Scientist: How does an antibody grip a surface where small alanines and glycines leave backbone exposed between aromatic and charged side chains? That is the problem at this site on a bacterial ABM domain-containing protein.

The target is: MAELNAHSDRMVFIVNCKVKDTESFKTWTKDRAAKYVYDLKETNSISYEWHISEDGTEATLIEAFVDSDSMMVRLANHGASPLAAEVHDHVEMTSVLVLGNAKQDAIEALSAWGATFHSHHAGYNREIVGPR

The starting Fv, numbered sequentially along each chain, is: VH: DVQLQESGPSLVKPSQTLSLTCSVTGDVNGLRVESWIRKFPGNRLEYMGYVNNAGRTYYNPSLKSRISITRDTSKNQYYLDLNSVTTEDTATYYCANLLRFYWGQGTLVTVSA VL: DIVLTQSPATLSVTPGNSVSLSCRASQSISLYLHWYQQKSHESPRLLIKYADSLESGIPSRFRGRGRGTRFRLSINSVETEDFGMYFCQQGFSVIPTFGGGTKLEIK

Structure prediction before any mutation:
């Protein structure tokens, strides 16, 4: 059980986007992008989830990681992947938000991509484990 | 679309500070890594540095002691100050966003006695 | 810094012929290589992003390819409007860098 207001190394990476073509975006995210990332089996990447607006014109990618170093591994693997070019056929990023206690190397790298940073302050996180 | 426009003096004397403004108009809600790039005579391009939407800066180490990049979010402007210029700083200066691939028109600054 | 080496420095071509320009990176930059055209007294114009993605409004005679350290820009059947300078730029590292350029001129 996570304690209330415990120290957290968890990182969350949030990207808001404009969608260029709704139907190709839906197909690409479901059948290509999510599958590709899932198949990498990155053990310290907790989640990779695309969300889409009601009219299909905006999207949000949210990713969670066990720590700042794991987030950097995900970013390096993205840059090395075919998705680095493909994503720009489907979306234009409009904001990048990083939540958690990012290390300096992450701050430097992601600041060059226009990220804003909010450090962990308070709360708790109860991991979803399934029905009990 | 985004439009970038450089403004400032076209002539600066050696040892003075070169000061330029970049005005940003259009769809300003995208990623902001507001950069300065210069092109020397002979067509060599040099990345000078950036300021982002959180106010964080990065400067090319070759310029680090002389360069300052700042912004005014209420005016959608960002600024270049380059101190202690010499004739070797003569170049066309561009403001740009290299993540969104927007460039200003460029402004030639000559450093001459 | 990641050094980008463009070759040749100058390329003379008769309109209608095809050319290929080279950009080599001093270390792997994956697909984070962009190509620009710059004509006299103009700002750089993006042609190709992320190694092989053609920018909207750019003629299909332009084609980029490559990955890692070796990249090429091809122009099929050069037109008179294509003469000018061509630069590669890496967006892989915190500090972007540019190649020295290739001048495409009429033969």
């Amino acid at each position: 059980m996570a304690e209330l207001n415990a120290h957290s190394d968890r990182m969350v990476f949030i990207v808001n986007c404009k969608v260029k073509d709704t139907e190709s975006f839906k197909t690409w995210t479901k059948d290509r992008a999510a599958k590709y990332v899932y198949d990498l089996k990155e053990t310290n990447s907790i989640s990779y989830e695309w969300h889409i607006s009601e009219d299909g014109t905006e999207a949000t990618l949210i990713e969670a990681f066990v720590d700042s170093d794991s987030m950097m591994v995900r970013l390096a693997n993205h840059g090395a992947s075919p998705l680095a070019a493909e994503v720009h056929d489907h979306v234009e990023m409009t904001s990048v938000l990083v939540l958690g206690n990012a290390k300096q190397d992450a701050i430097e790298a992601l600041s060059a991509w226009g990220a804003t940073f909010h450090s962990h302050h308070a709360g708790y996180n109860r991991e979803i484990v399934g029905p009990r | 679309d985004v439009q970038l426009q450089e403004s400032g003096p076209s002539l600066v004397k050696p040892s003075q500070t070169l000061s330029l403004t970049c005005s940003v108009t259009g769809d300003v809600n995208g990623l902001r890594v507001e950069s300065w790039i210069r092109k020397f005579p002979g067509n060599r391009l040099e990345y000078m540095g950036y300021v982002n939407n959180a106010g964080r800066t990065y400067y090319n180490p070759s310029l680090k002691s002389r360069i300052s990049i700042t912004r005014d979010t209420s005016k959608n402007q960002y600024y270049l100050d380059l101190n202690s210029v010499t004739t070797e700083d003569t170049a066309t200066y561009y403001c740009a966003n290299l993540l969104r691939f927007y460039w200003g028109q460029g402004t030639l600054v000559t450093v001459s006695a | 810094d990641i050094v980008l080496t463009q070759s040749p420095a100058t390329l003379s071509v008769t309109p209608g012929n095809s050319v290929s320009l080279s950009c080599r990176a001093s270390q792997s930059i994956s697909l984070y290589l962009h190509w620009y055209q710059q004509k006299s007294h103009e700002s750089p114009r993006l042609l190709i992003k992320y190694a092989d993605s053609l920018e909207s409004g750019i003629p299909s005679r332009f084609r980029g390819r490559g990955r890692g350290t070796r990249f090429r820009l091809s122009i099929n059947s050069v037109e008179t409007e294509d003469f000018g300078m061509y630069f590669c730029q890496q967006g892989f590292s915190v500090i972007p860098t540019f190649g020295g350029g290739t001048k495409l001129e009429i033969k």

Colleague: The site spans two helices, a strand and nearby loops. All structures and outcomes here come from calculation, not laboratory measurement. Each variant is made from the best design so far and compared with it.

Scientist: What happens with VH N29D and VL L31K?

Colleague: The pair is computed to be strongly unfavorable. VH N29 in CDR-H1 only grazes target T94, and VL L31 in CDR-L1 lightly touches target G79, S81, P82 and A85. Both gain a charge, but without a reliable pose the cause is unclear.

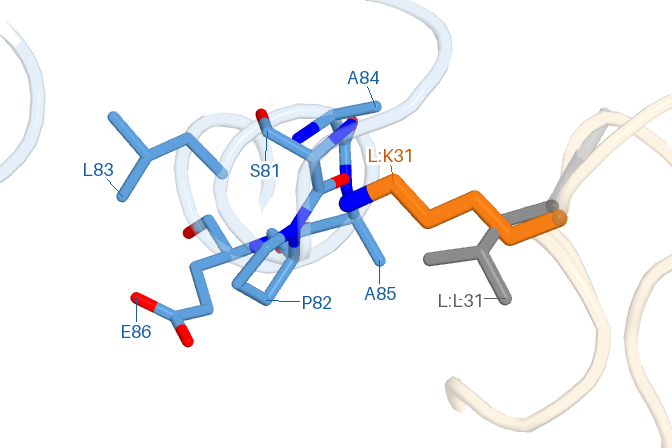
VL L31K overlaid on the earlier pose near target S81, P82 and A85, with the old side chain gray, the new one orange and target residues blue. Each close-up shows one of several predicted models, with close polar atoms joined by dashes; the text follows the consensus of the predictions, so the two can differ.

Scientist: And VH L31V with VL Y50L?

Colleague: This is computed to be very unfavorable, and the complex cannot be placed with confidence. VH L31 rests on target M93 and S95, while VL Y50 in CDR-L2 lies against target A85 and H88 and hydrogen-bonds to H88. Valine has less reach and leucine has no hydroxyl; either could matter.

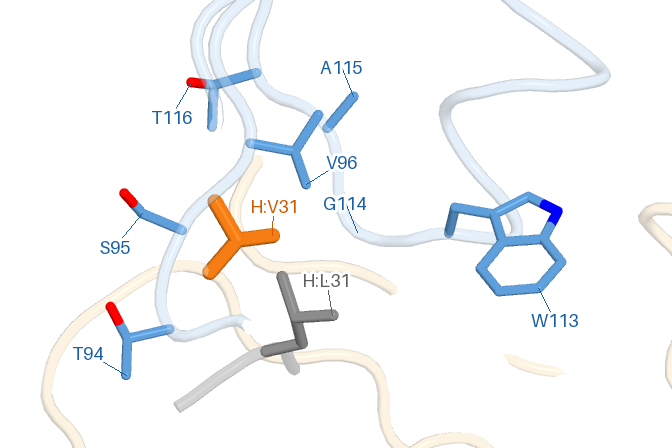
VH L31V overlaid on the earlier pose near target T94, S95 and V96.

Scientist: What about VH L99Y and VL G91D?

Colleague: Together they are computed to be highly unfavorable, with no dependable pose. VH L99 in CDR-H3 sits against target W113, and VL G91 in CDR-L3 has no lasting target contact. Extra bulk or a partly buried charge might disturb the fit.

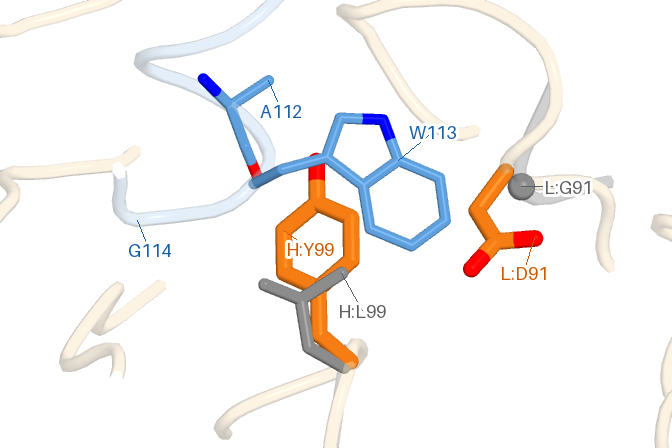
VH L99Y and VL G91D overlaid on the earlier pose near target A112, W113 and G114.

Scientist: How do VH G30N and VL S30K fare?

Colleague: They are computed to be unfavorable by a wide margin. VH G30 in CDR-H1 just brushes target T94, and VL S30 in CDR-L1 hydrogen-bonds to the backbone of target G79. Lysine may not reproduce that short-range bond, though the new arrangement is too uncertain to tell.

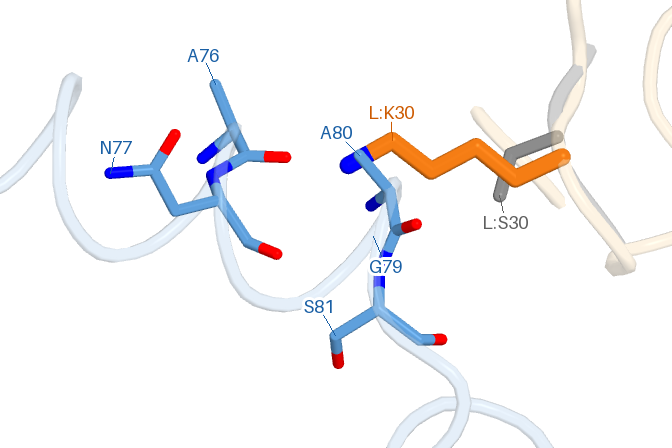
VL S30K overlaid on the earlier pose near target G79, A80 and S81.

Scientist: Suppose we take VH L31R and VL S30T?

Colleague: That is computed to be strongly unfavorable, again without a trustworthy pose. Arginine brings charge where leucine covers target M93 and S95. Threonine keeps a hydroxyl but adds a branch near target G79. Their effects cannot be separated.

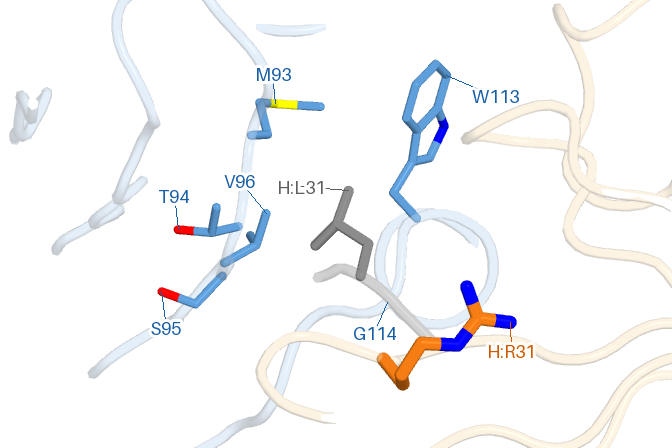
VH L31R overlaid on the earlier pose near target M93, T94 and S95.

Scientist: What do VH R100Y and VL Y32M do?

Colleague: They are computed to be favorable, and both carry forward. In CDR-H3, VH 100 trades a salt bridge with target E92 for packing against H88 and E92 and a hydrogen bond to the M93 backbone. In CDR-L1, VL 32 keeps target G79 but leaves A84 and W113.

VH L31 and N52 also gain contact with target G114, while VL S30 swaps its G79 bond for packing on target A80. A ring with a hydroxyl may suit this spot better than an exposed salt bridge, but the credit belongs to the pair.

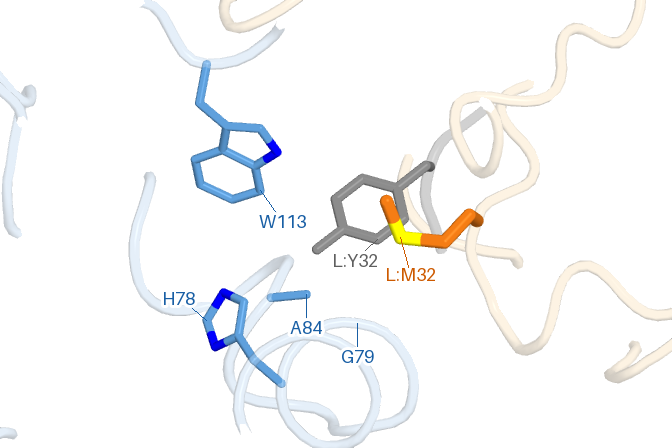
VL Y32M near target G79, A84 and W113.

Scientist: What about VH L31Y with VH Y50M?

Colleague: The combination is computed to be very unfavorable, leaving the pose uncertain. VH L31 now lies along target M93 to V96 and G114, where tyrosine may be too bulky. VH Y50 in CDR-H2 covers target S111 and A112 and hydrogen-bonds to the A112 backbone, a role methionine is poorly equipped for.

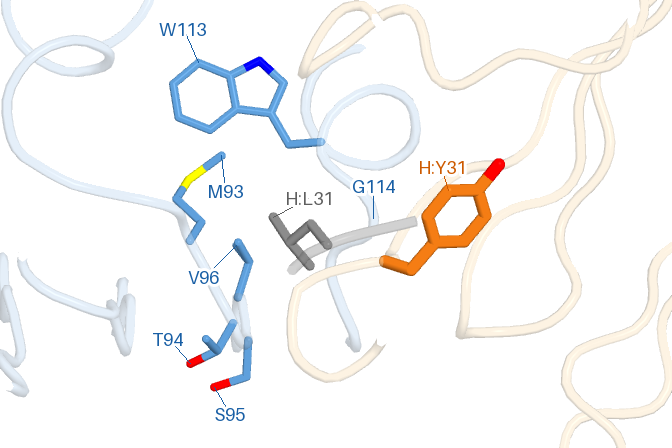
VH L31Y near target M93, S95, V96 and G114.

Scientist: And VL M32Y with VL K49W?

Colleague: These are computed to be highly unfavorable, and no convincing pose emerges. VL M32 contacts target G79, and framework VL K49 leans on target H88. Tryptophan might crowd H88, but the restored tyrosine could also fit poorly in the changed interface.

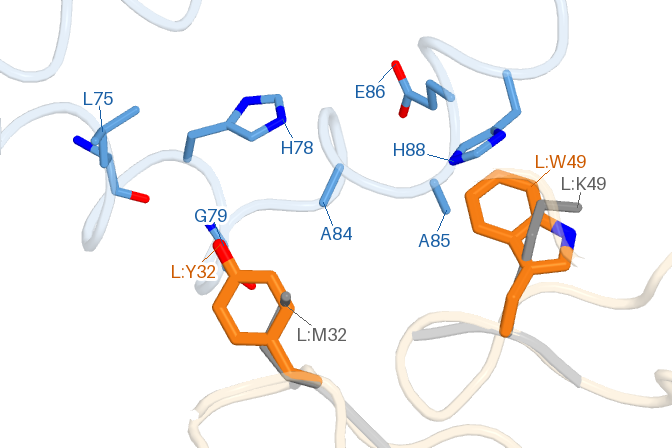
VL K49W and VL M32Y overlaid on the earlier pose near target G79, A84 and H88.

Scientist: What comes of VH V28T and VH A54N?

Colleague: This variant is computed to be favorable and becomes the best design so far. VH 28 in CDR-H1 has no consistent target contact either way. In CDR-H2, VH A54 hardly reaches target A115 and T116, whereas asparagine hydrogen-bonds to the A115 backbone and to T116. Its short amide plausibly explains the gain, though threonine may help indirectly.

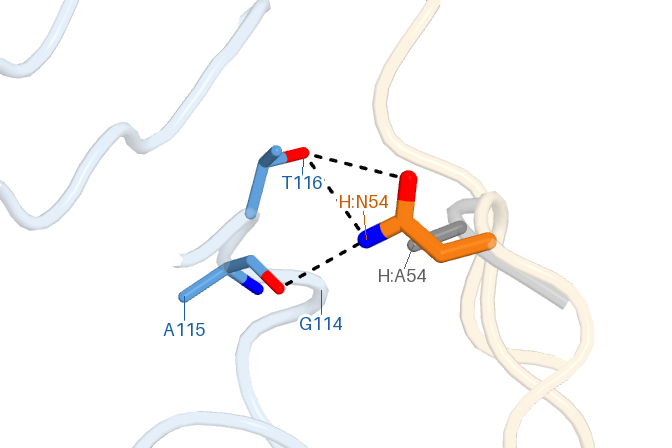
VH A54N near target G114, A115 and T116.

Scientist: How about VH Y50L and VL S53F?

Colleague: They are computed to be strongly unfavorable. VH 50 loses its packing and backbone bond, only skimming target A112. In CDR-L2, VL 53 goes from grazing target A85 to packing on A85 and E86. VH Y58 gains target S111, but other contacts go, including the VH N53 bond to target G114. The added packing apparently cannot repay the losses.

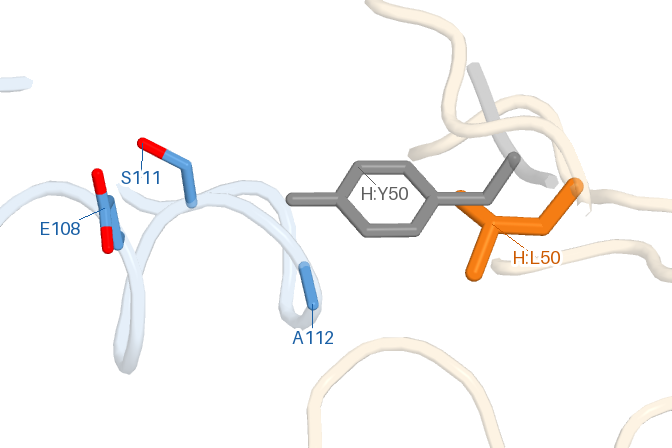
VH Y50L near target E108, S111 and A112.

Scientist: And VH Y100H with VL S53Q?

Colleague: The result is computed to be very unfavorable. Histidine at VH 100 scarcely touches target E92 and M93, losing the H88 packing and backbone bond, probably because it is shorter. VL Q53 gains a bond to the target A85 backbone. However, VH D27 loses its salt bridge with target K18, VH R56 loses its bond to target S111, and VL K49 nears the like-charged target K20.

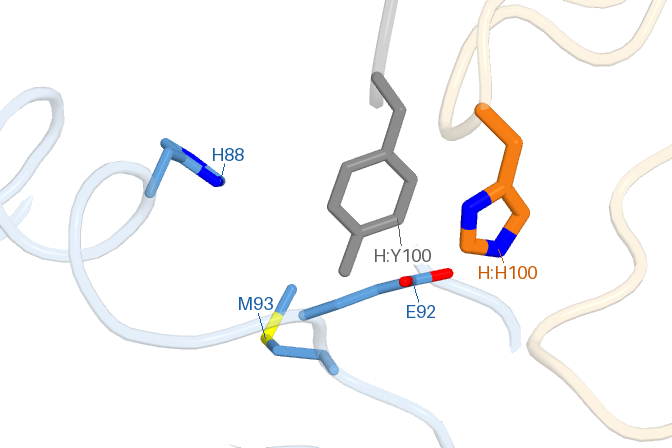
VH Y100H near target H88, E92 and M93.

Scientist: What follows from VH D27A and VH R56I?

Colleague: This pair is computed to be highly unfavorable. Alanine in CDR-H1 gives up the salt bridge to target K18, and isoleucine in CDR-H2 gives up the hydrogen bond to target S111. Neither adds useful packing, which may explain the cost. VH L31 also leaves target V96, and VL K49 leaves target H88.

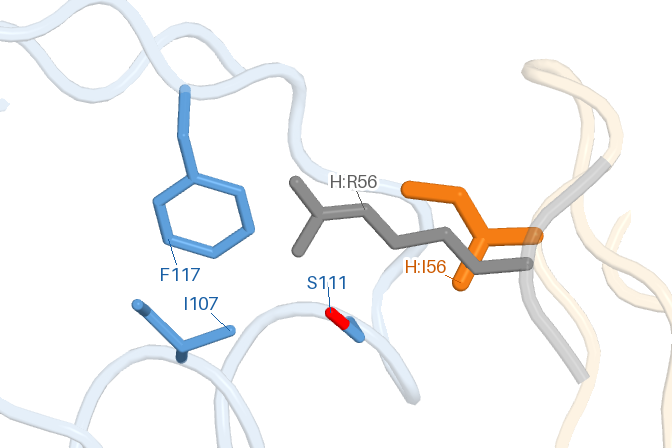
VH R56I near target I107, S111 and F117.

Scientist: What about VH Y50K and VL Y50P?

Colleague: The mutations are computed to be severely unfavorable, with no credible pose. VH Y50 packs and hydrogen-bonds at target A112, and VL Y50 does both at target H88. Neither replacement offers a flat ring with a hydroxyl, and proline also constrains the backbone.

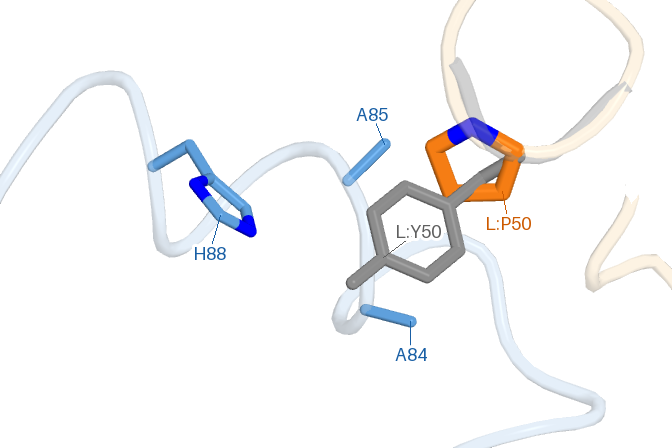
VL Y50P overlaid on the earlier pose near target A84, A85 and H88.

Scientist: And VH G30P with VL S53A?

Colleague: These are computed to be favorable, so both are kept. Proline packs against target T94, which glycine only brushed, and neighboring VH N29 gains a bond to the target M93 backbone. Proline may hold CDR-H1 in a useful shape. VL 53 still only grazes target A85. The VH D27 salt bridge to target K18 disappears, so it seems dispensable here.

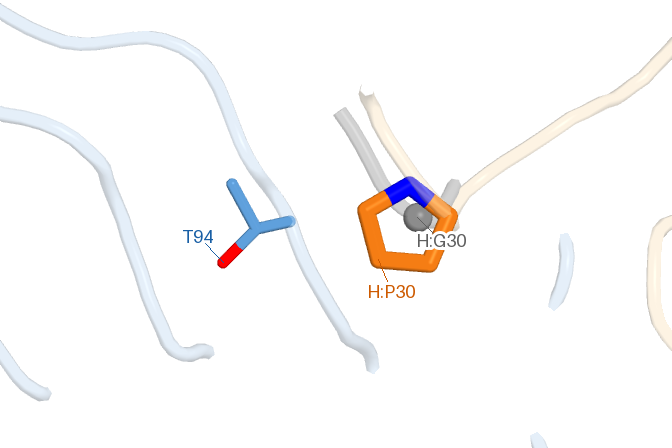
VH G30P beside target T94.

Scientist: What do VH N29T and VH N53Q give?

Colleague: They are computed to be unfavorable by a large margin. VH N29 hydrogen-bonds to target E92 and the M93 backbone and rests on T94; threonine instead contacts target K18. In CDR-H2, VH N53 packs and bonds at target G114, while the longer glutamine only brushes G114 and T94. Asparagine's reach appears to suit both places.

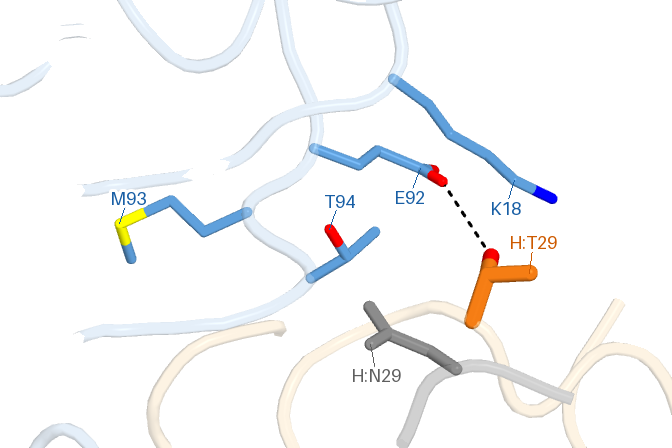
VH N29T near target K18, E92, M93 and T94.

Scientist: How do VH N54R and VL L31F compare?

Colleague: That variant is computed to be strongly unfavorable. Arginine packs on target T116 but loses the bonds to A115 and T116. Phenylalanine keeps target A80 but not S81. VH L99 shifts from target W113 to M93, and VH Y100 leaves target H88. Although VH D27 escapes a like-charge approach to target E92, the larger side chains seem to unsettle the fit.

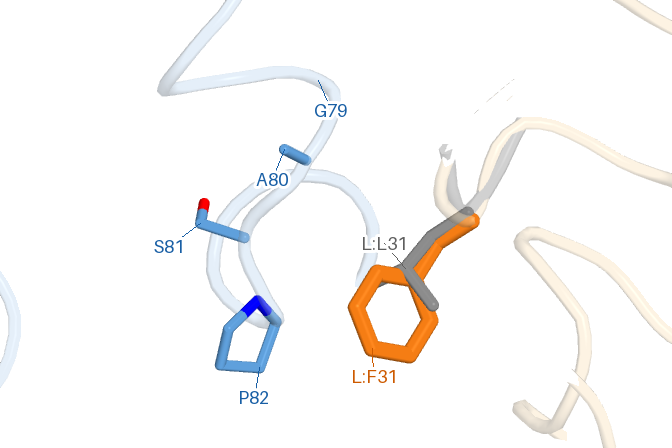
VL L31F near target G79, A80, S81 and P82.

Scientist: Where does that leave the design?

Colleague: The best overall carries VH V28T, G30P, A54N and R100Y with VL Y32M and S53A. It is computed to be far more favorable than the start, with a confidently predicted interface.

Its sequence is: VH: DVQLQESGPSLVKPSQTLSLTCSVTGDTNPLRVESWIRKFPGNRLEYMGYVNNNGRTYYNPSLKSRISITRDTSKNQYYLDLNSVTTEDTATYYCANLLYFYWGQGTLVTVSA VL: DIVLTQSPATLSVTPGNSVSLSCRASQSISLMLHWYQQKSHESPRLLIKYADALESGIPSRFRGRGRGTRFRLSINSVETEDFGMYFCQQGFSVIPTFGGGTKLEIK

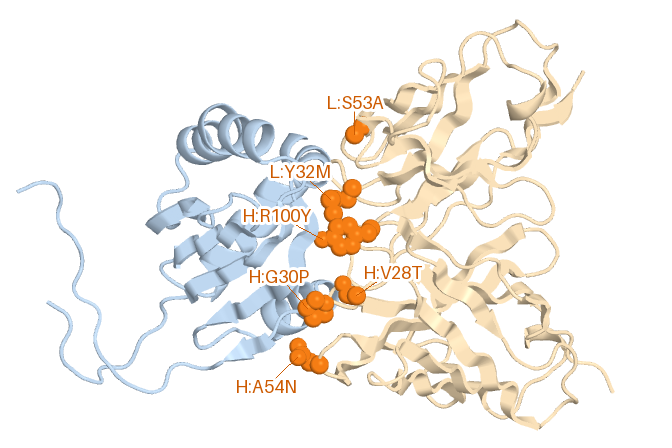
The final complex, with the target pale blue, the binder pale orange and side chains that differ from the start as orange spheres.

Scientist: So what does this target want from a binder?

Colleague: The predictions favor side chains that lie close and hydrogen-bond to exposed backbone. Tyrosines serve at VH 50 against target S111 and A112, at VL 50 against A84, A85 and H88, and at VH 100 against H88, E92 and M93. Asparagines at VH 29, 52, 53 and 54 supply short amides for target E92, M93, S111 and G114 to T116, with VH R56 also bonding to S111.

Moderately sized nonpolar residues fill in: VH P30 and L31 along the target strand around T94, VH V33 and L99 against W113, and VL L31 and M32 around G79 to S81. VL 53 appears best kept small.

The predictions argue against replacing those tyrosines, resizing the asparagines, or putting charge or extra bulk at position 31 of either chain. Since every mutation comes with a partner, these preferences remain inferences about individual positions.